A lone glutamate stands out among the leucines, tyrosines and other largely uncharged residues of one surface of ABC transporter G family member 3 (ABCG3) from Arabidopsis thaliana. A 91-residue minibinder faces this site with its first and third helices. All structures and binding outcomes here come from computation, not experiment.

Target sequence: IAWKDLTVTMKGKRKYSDKVVKSSNGYAFPGTMTVIMGPAKSGKSTLLRALAGRLPPSAKMYGEVFVNGSKSHMPYGSYGFVERETQLIGSLTVREFLYYSALLQLPGFLFQKRSVVEDAIQAMSLSDYANKLIGGHCYMKGLRSGERRRVSIARELVMRPHILFIDEPLYHLDSVSALLMMVTLKKLASMGCTLVFTIYQSSTEVFGLFDRICLLSNGNTLFFGETLACLQHFSNAGFPCPI

Starting binder: SPEEALEDLQELARKIIRLTHELFRALLLAKHGDPEEALRKIEDLERKIEELEDEIGKYSPLVAKQLREEVEKLREWIEYIRKLIEELLRE

Structure prediction before any mutation:
Amino acid sequence: IAWKDLTVTMKGKRKYSDKVVKSSNGYAFPGTMTVIMGPAKSGKSTLLRALAGRLPPSAKMYGEVFVNGSKSHMPYGSYGFVERETQLIGSLTVREFLYYSALLQLPGFLFQKRSVVEDAIQAMSLSDYANKLIGGHCYMKGLRSGERRRVSIARELVMRPHILFIDEPLYHLDSVSALLMMVTLKKLASMGCTLVFTIYQSSTEVFGLFDRICLLSNGNTLFFGETLACLQHFSNAGFPCPI
Amino acid sequence: SPEEALEDLQELARKIIRLTHELFRALLLAKHGDPEEALRKIEDLERKIEELEDEIGKYSPLVAKQLREEVEKLREWIEYIRKLIEELLRE
């Protein structure tokens, strides 16, 4: 996926047509992790949604988004989008939740492919949790935030997307859970899934796992390139990672 | 006693879990060829939820808040799945 001169305006209470993303350019190669980094209100979530075709009605997009060299919107079913906060069904086990999610989303006879659910469980390192209750509601113990976040991603994997957009995969995770998440996503990308996600900040260890970085500030793209080039370009490539 | 109250609340939570499973079993029934029977099971499920809401109502709003939230989520799922089953019947 690539984008050229991408500008997004939003209807704001203070002014119409506030530019949230300003002439951004970038790309993500197949099977890689491309990270959009920036502080709050930098435009990173808006850019992610623009690339995924998930902008709210109050937003207008200008510029071009290309998928495999074609100028078009993403077809439904070819990509996954993981919201910052995902509603899980605490009354189900992990396997059940993924199974019923597949049942609701896949056409009838494709449902017979239970391997889709098992593949998603394996891909997100959930094998030890597959028969555990998701929980986290009323007087019932459940999964911790890291496992819950991996379940929310696994739900999108049952559709077998080629591109996966994730809004803040590390949201509310401790440092160990955050590292496990990124190692898991790196492995997922190496198996052929293209990942594009947003991160507010990262540790030095997590930062080293990214293939490409798009740095945003106030809607402006300050840097786009490979992780190593980012470190060389800014002596403080760890700006959002103050360890 | 406080211990008895906690056990009662946990049993209500287990009822929510059982009703959730009944809902998804009804979805499976509809998809595998009997959407009319699946709708009947949905209607029975709605009666069970009304009974469950009455039981939850015996507790103060603060104590029962999480249980009521979970029942509301279950009702949203029921409405969604009811619509899916009704569309299967039109075909």

Each variant mutates the reference, meaning the best binder so far, and is compared with it.

What does W77M do to a helix 3 tryptophan that rests against target I89 and L104? Predicted affinity hardly moves, and the reference keeps W77. Methionine still reaches I89 but not L104, while binder F24 shifts from target I89 to L104. Such repacking may make up for the missing ring.

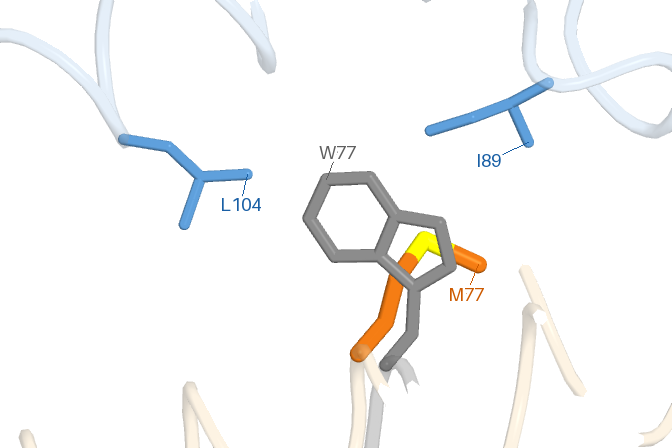
W77M beside target I89 and L104, with the old side chain gray, the new one orange and target residues blue. Here and below, any dashes link polar atoms that lie close in one sampled model; the text follows the consensus of the predictions, so the two can differ.

How does V63R fare, on helix 3, where the valine's backbone hydrogen-bonds to target Y139? It is expected to enhance affinity and becomes the reference. Arginine keeps that bond, and the gains appear elsewhere: binder I16 meets target M140, while binder Q66 touches target H137 and binder E70 hydrogen-bonds to it. The binder may sit more snugly against this loop.

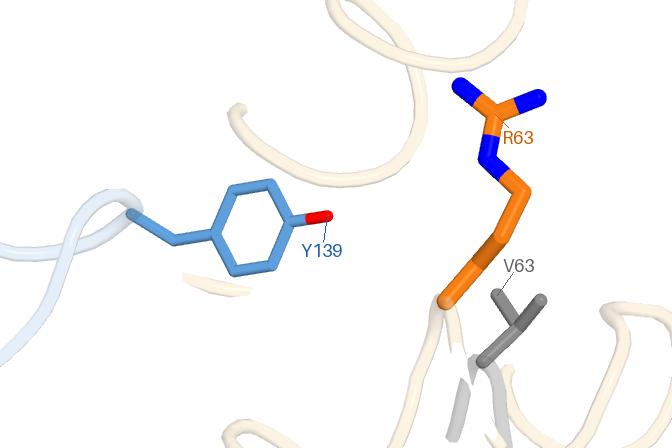
V63R with target Y139.

What follows from I16N+H21W on helix 1, where I16 touches target M140 and H21 hydrogen-bonds to target E96? By the model, this variant is far less likely to bind, and it is dropped. It cannot be placed reliably on the target. Losing a hydrophobic contact or crowding the glutamate could each be responsible.

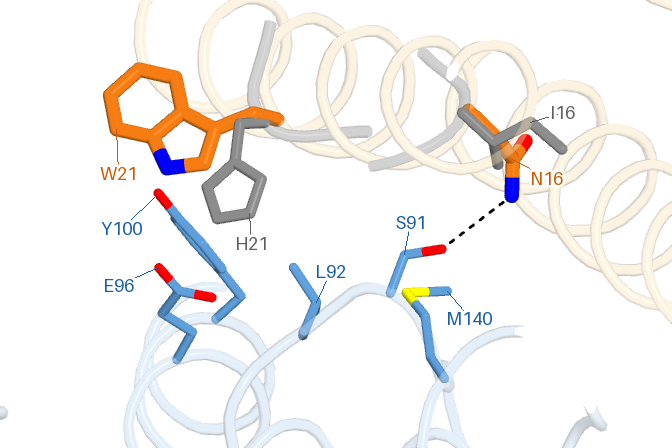
I16N+H21W with target S91, L92, E96, Y100 and M140.

What happens when I17T replaces a helix 1 isoleucine nestled among target S91, L133 and M140? A weaker binder is expected, so I17 stays. Threonine hydrogen-bonds to S91 but loses the other two partners, and binder A13 and I16 also part from M140. One polar bond apparently cannot repay the lost hydrophobic packing.

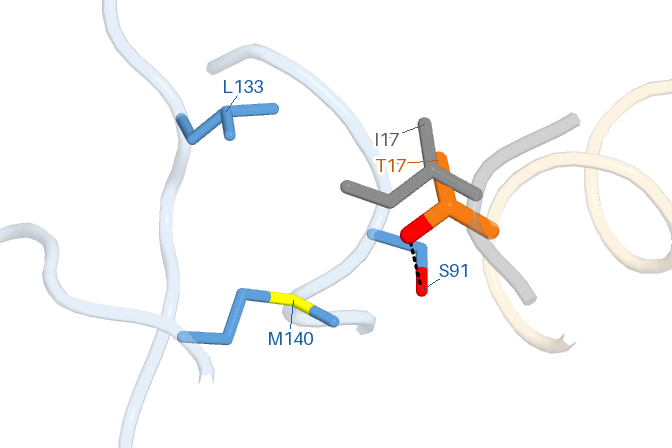
I17T with target S91, L133 and M140.

What is the effect of L6F+A13W on helix 1, where both original residues touch target Y139 and A13 also meets target M140? The pair is expected to reduce affinity sharply and is discarded. No dependable bound arrangement emerges. Tryptophan may be too large for the alanine's space, though neither mutation is tested alone.

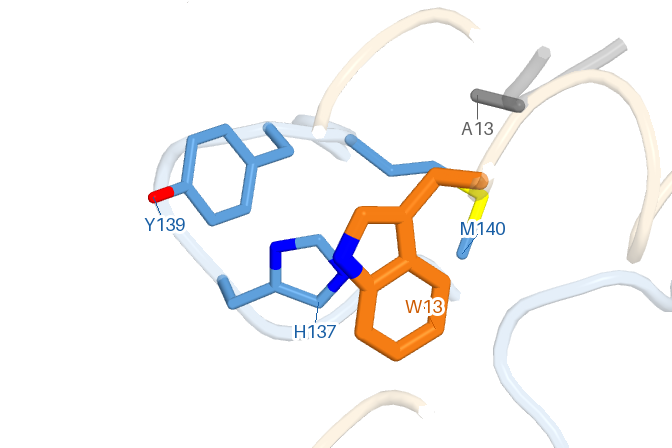
A13W with target H137, Y139 and M140.

How does H21R+Q66Y compare, given that H21 hydrogen-bonds to target E96 and Q66, on helix 3, lies against target H137? The model finds it slightly more likely to bind, and both mutations enter the reference. Arginine forms a salt bridge with E96, and tyrosine covers target H137 and C138, although binder L28 and Y80 lose touch with target Y100 and L104, respectively. Charge pairing, broader packing or both could supply the small gain.

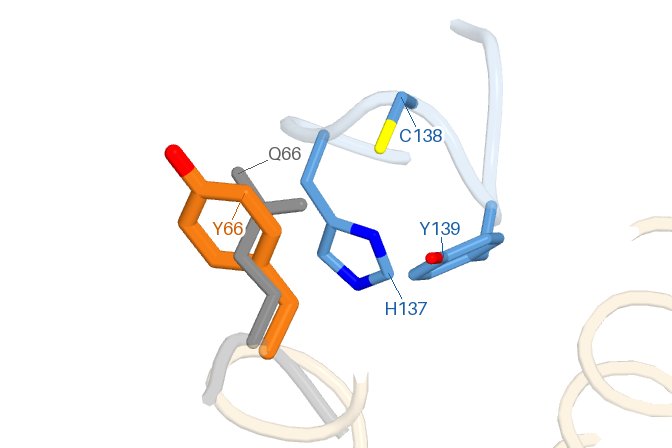
Q66Y with target H137, C138 and Y139.

What about L84Y, at a helix 3 leucine that only grazes target L104? This is expected to reduce affinity, and L84 is retained. Tyrosine makes fuller contact with L104, and binder L28 reaches target Y99 and Y100, but binder K31 now lies near target K113. Repulsion between the lysines may outweigh the added packing.

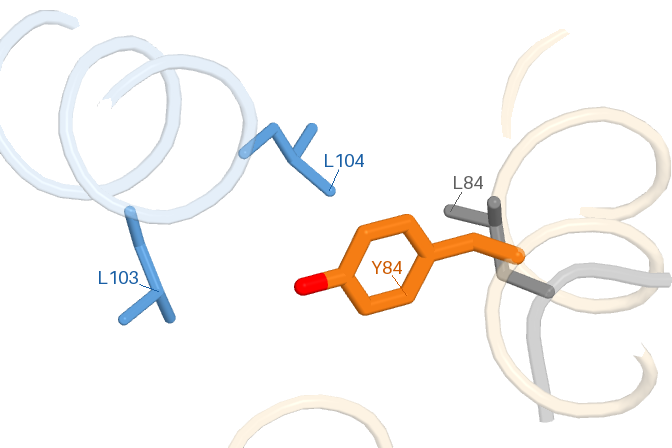
L84Y with target L103 and L104.

What does H32M change at a helix 1 histidine with no consistent target partner? The variant is about as likely to bind, by the model, so the reference stands. Methionine settles against target L110, while binder K31 loses its hydrogen bond to the backbone of target L103. The two effects may cancel.

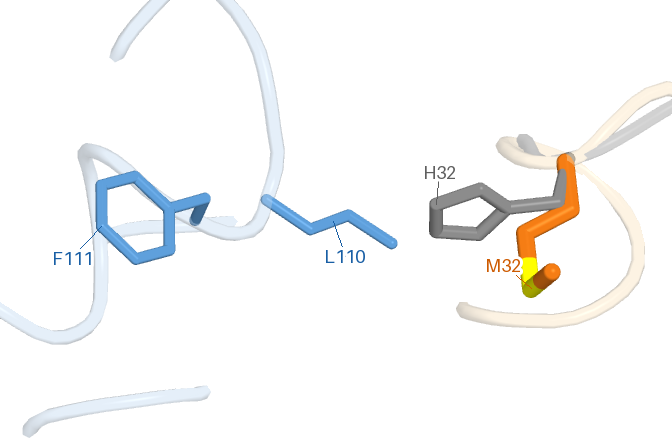
H32M with target L110 and F111.

And H32N, which puts a small amide in place of the same unengaged histidine? Expected affinity is essentially level, and the mutation is not kept. Asparagine just brushes target L110, and binder R21 adds packing against target E96, apparently too little to matter.

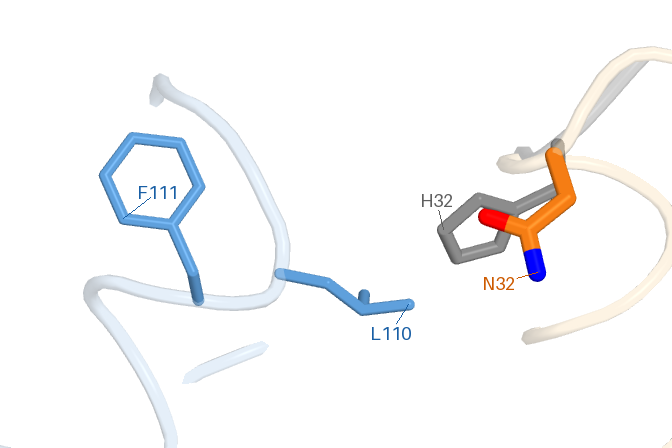
H32N with target L110 and F111.

What comes of R21H+F24Y on helix 1, where R21 pairs with target E96 and F24 sits among target I89, L92 and Y100? This is expected to be a much weaker binder and is set aside. Histidine trades the salt bridge for a hydrogen bond, and tyrosine keeps the same neighbors. Binder I17 loses target L133, while binder K31 loses packing on target L103 and nears target K113. A hydroxyl in a hydrophobic patch may be costly, but its effect cannot be separated from the lost charge.

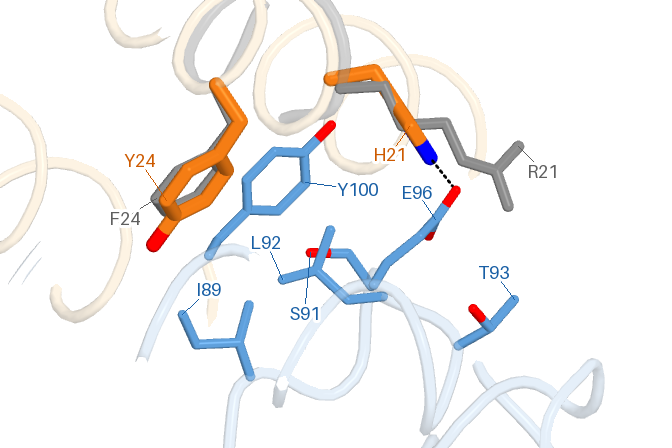
R21H+F24Y with target I89, L92, E96 and Y100.

How does R21H+L27Q turn out, altering that same arginine and a helix 1 leucine lying against target L103 and L104? Binding becomes far less likely, by the model, and neither mutation is carried forward. There is no trustworthy placement from which to read contacts. A polar amide facing two leucines and the loss of the salt bridge are both plausible costs.

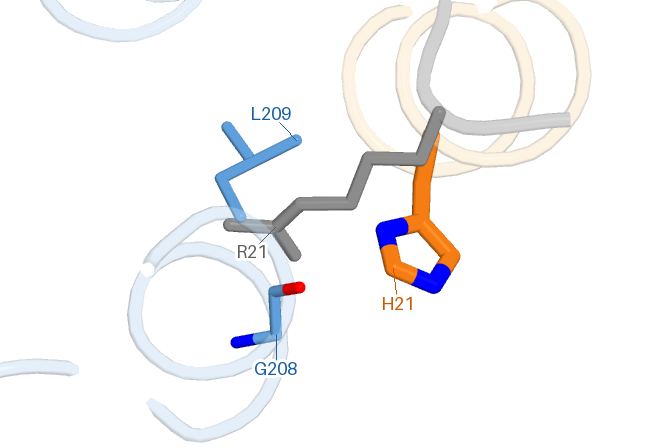
R21H with target G208 and L209, the reference binder overlaid on the variant's position.

What does H32Q, a longer amide, do in place of the histidine that lacks a steady partner? It is expected to enhance affinity slightly and joins the reference. Glutamine only skims target L110, much as asparagine does, so the contacts do not explain its edge.

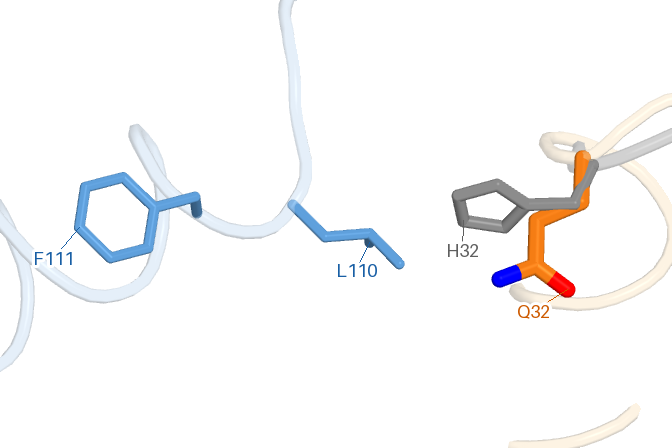
H32Q with target L110 and F111.

Where does I17F+Y66N lead, when I17 contacts target S91, L133 and M140, and Y66 covers target H137 and C138? A large drop in affinity is expected, leaving the reference unchanged. Phenylalanine misses L133, asparagine exchanges H137 for target Y139, and binder L6 and A13 lose their hold on Y139. The altered shapes may shift the binder along the loop, though neither mutation can be singled out.

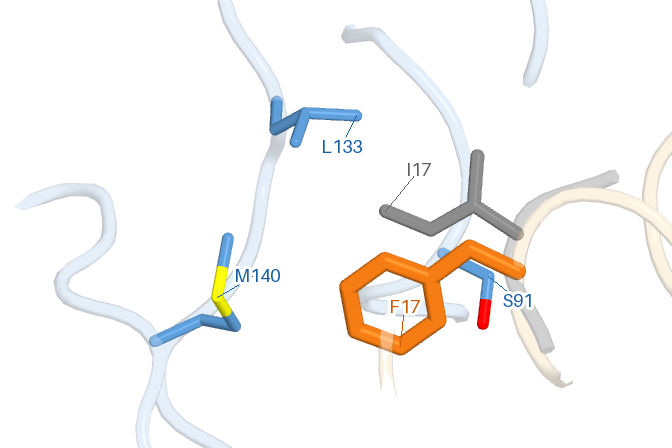
I17F with target S91, L133 and M140.

What if Y66H puts a smaller ring where tyrosine meets target H137 and C138? An about equally strong binder is expected, and Y66 remains. Histidine keeps H137 but not C138, and binder K31 picks up target L110. This suggests that the C138 contact is dispensable.

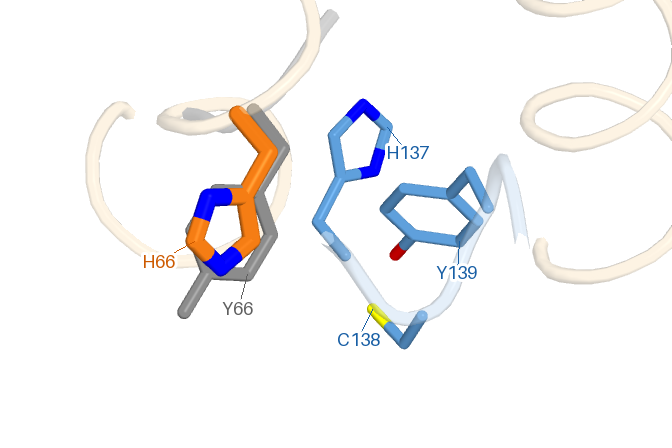
Y66H with target H137, C138 and Y139.

The best design overall carries H21R+H32Q+V63R+Q66Y. By the model, it is far more likely to bind than the start, and its interface is predicted with moderate confidence.

Final binder: SPEEALEDLQELARKIIRLTRELFRALLLAKQGDPEEALRKIEDLERKIEELEDEIGKYSPLRAKYLREEVEKLREWIEYIRKLIEELLRE

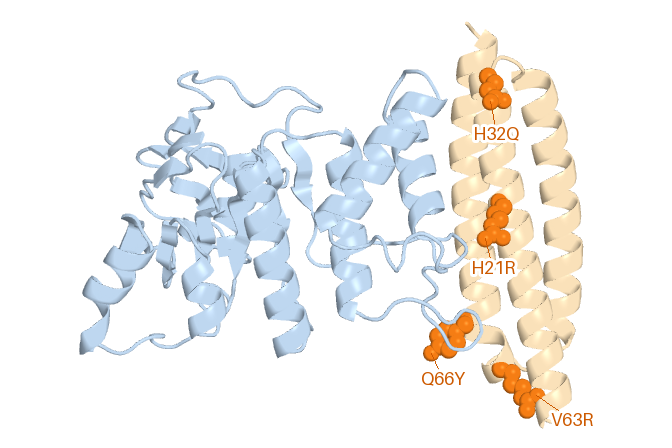
The final complex, with the target pale blue, the binder pale orange and side chains that differ from the start as orange spheres.

For this target, the predictions favor a mostly hydrophobic face on helix 1. Binder L6, L9, a small A13, I16 and I17 meet the target loop around Y139 and M140, with isoleucine preferred to threonine at 17. Binder F24, L27 and L28 cover the leucine-rich patch around target L92 and L103. Among these sits position 21, where arginine can pair with target E96.

On helix 3, the predictions favor arginine at 63, accept tyrosine or histidine at 66 and tryptophan or methionine at 77, and place binder E70 in a hydrogen bond with target H137. At the rim, glutamine at binder position 32 offers a small edge. They argue against tyrosine at 84 and, tentatively, against bringing binder K31 near target K113. On the weaker evidence of paired mutations, they also discourage bulky rings at 13, 17 and 21 and added polarity at 16, 24 and 27.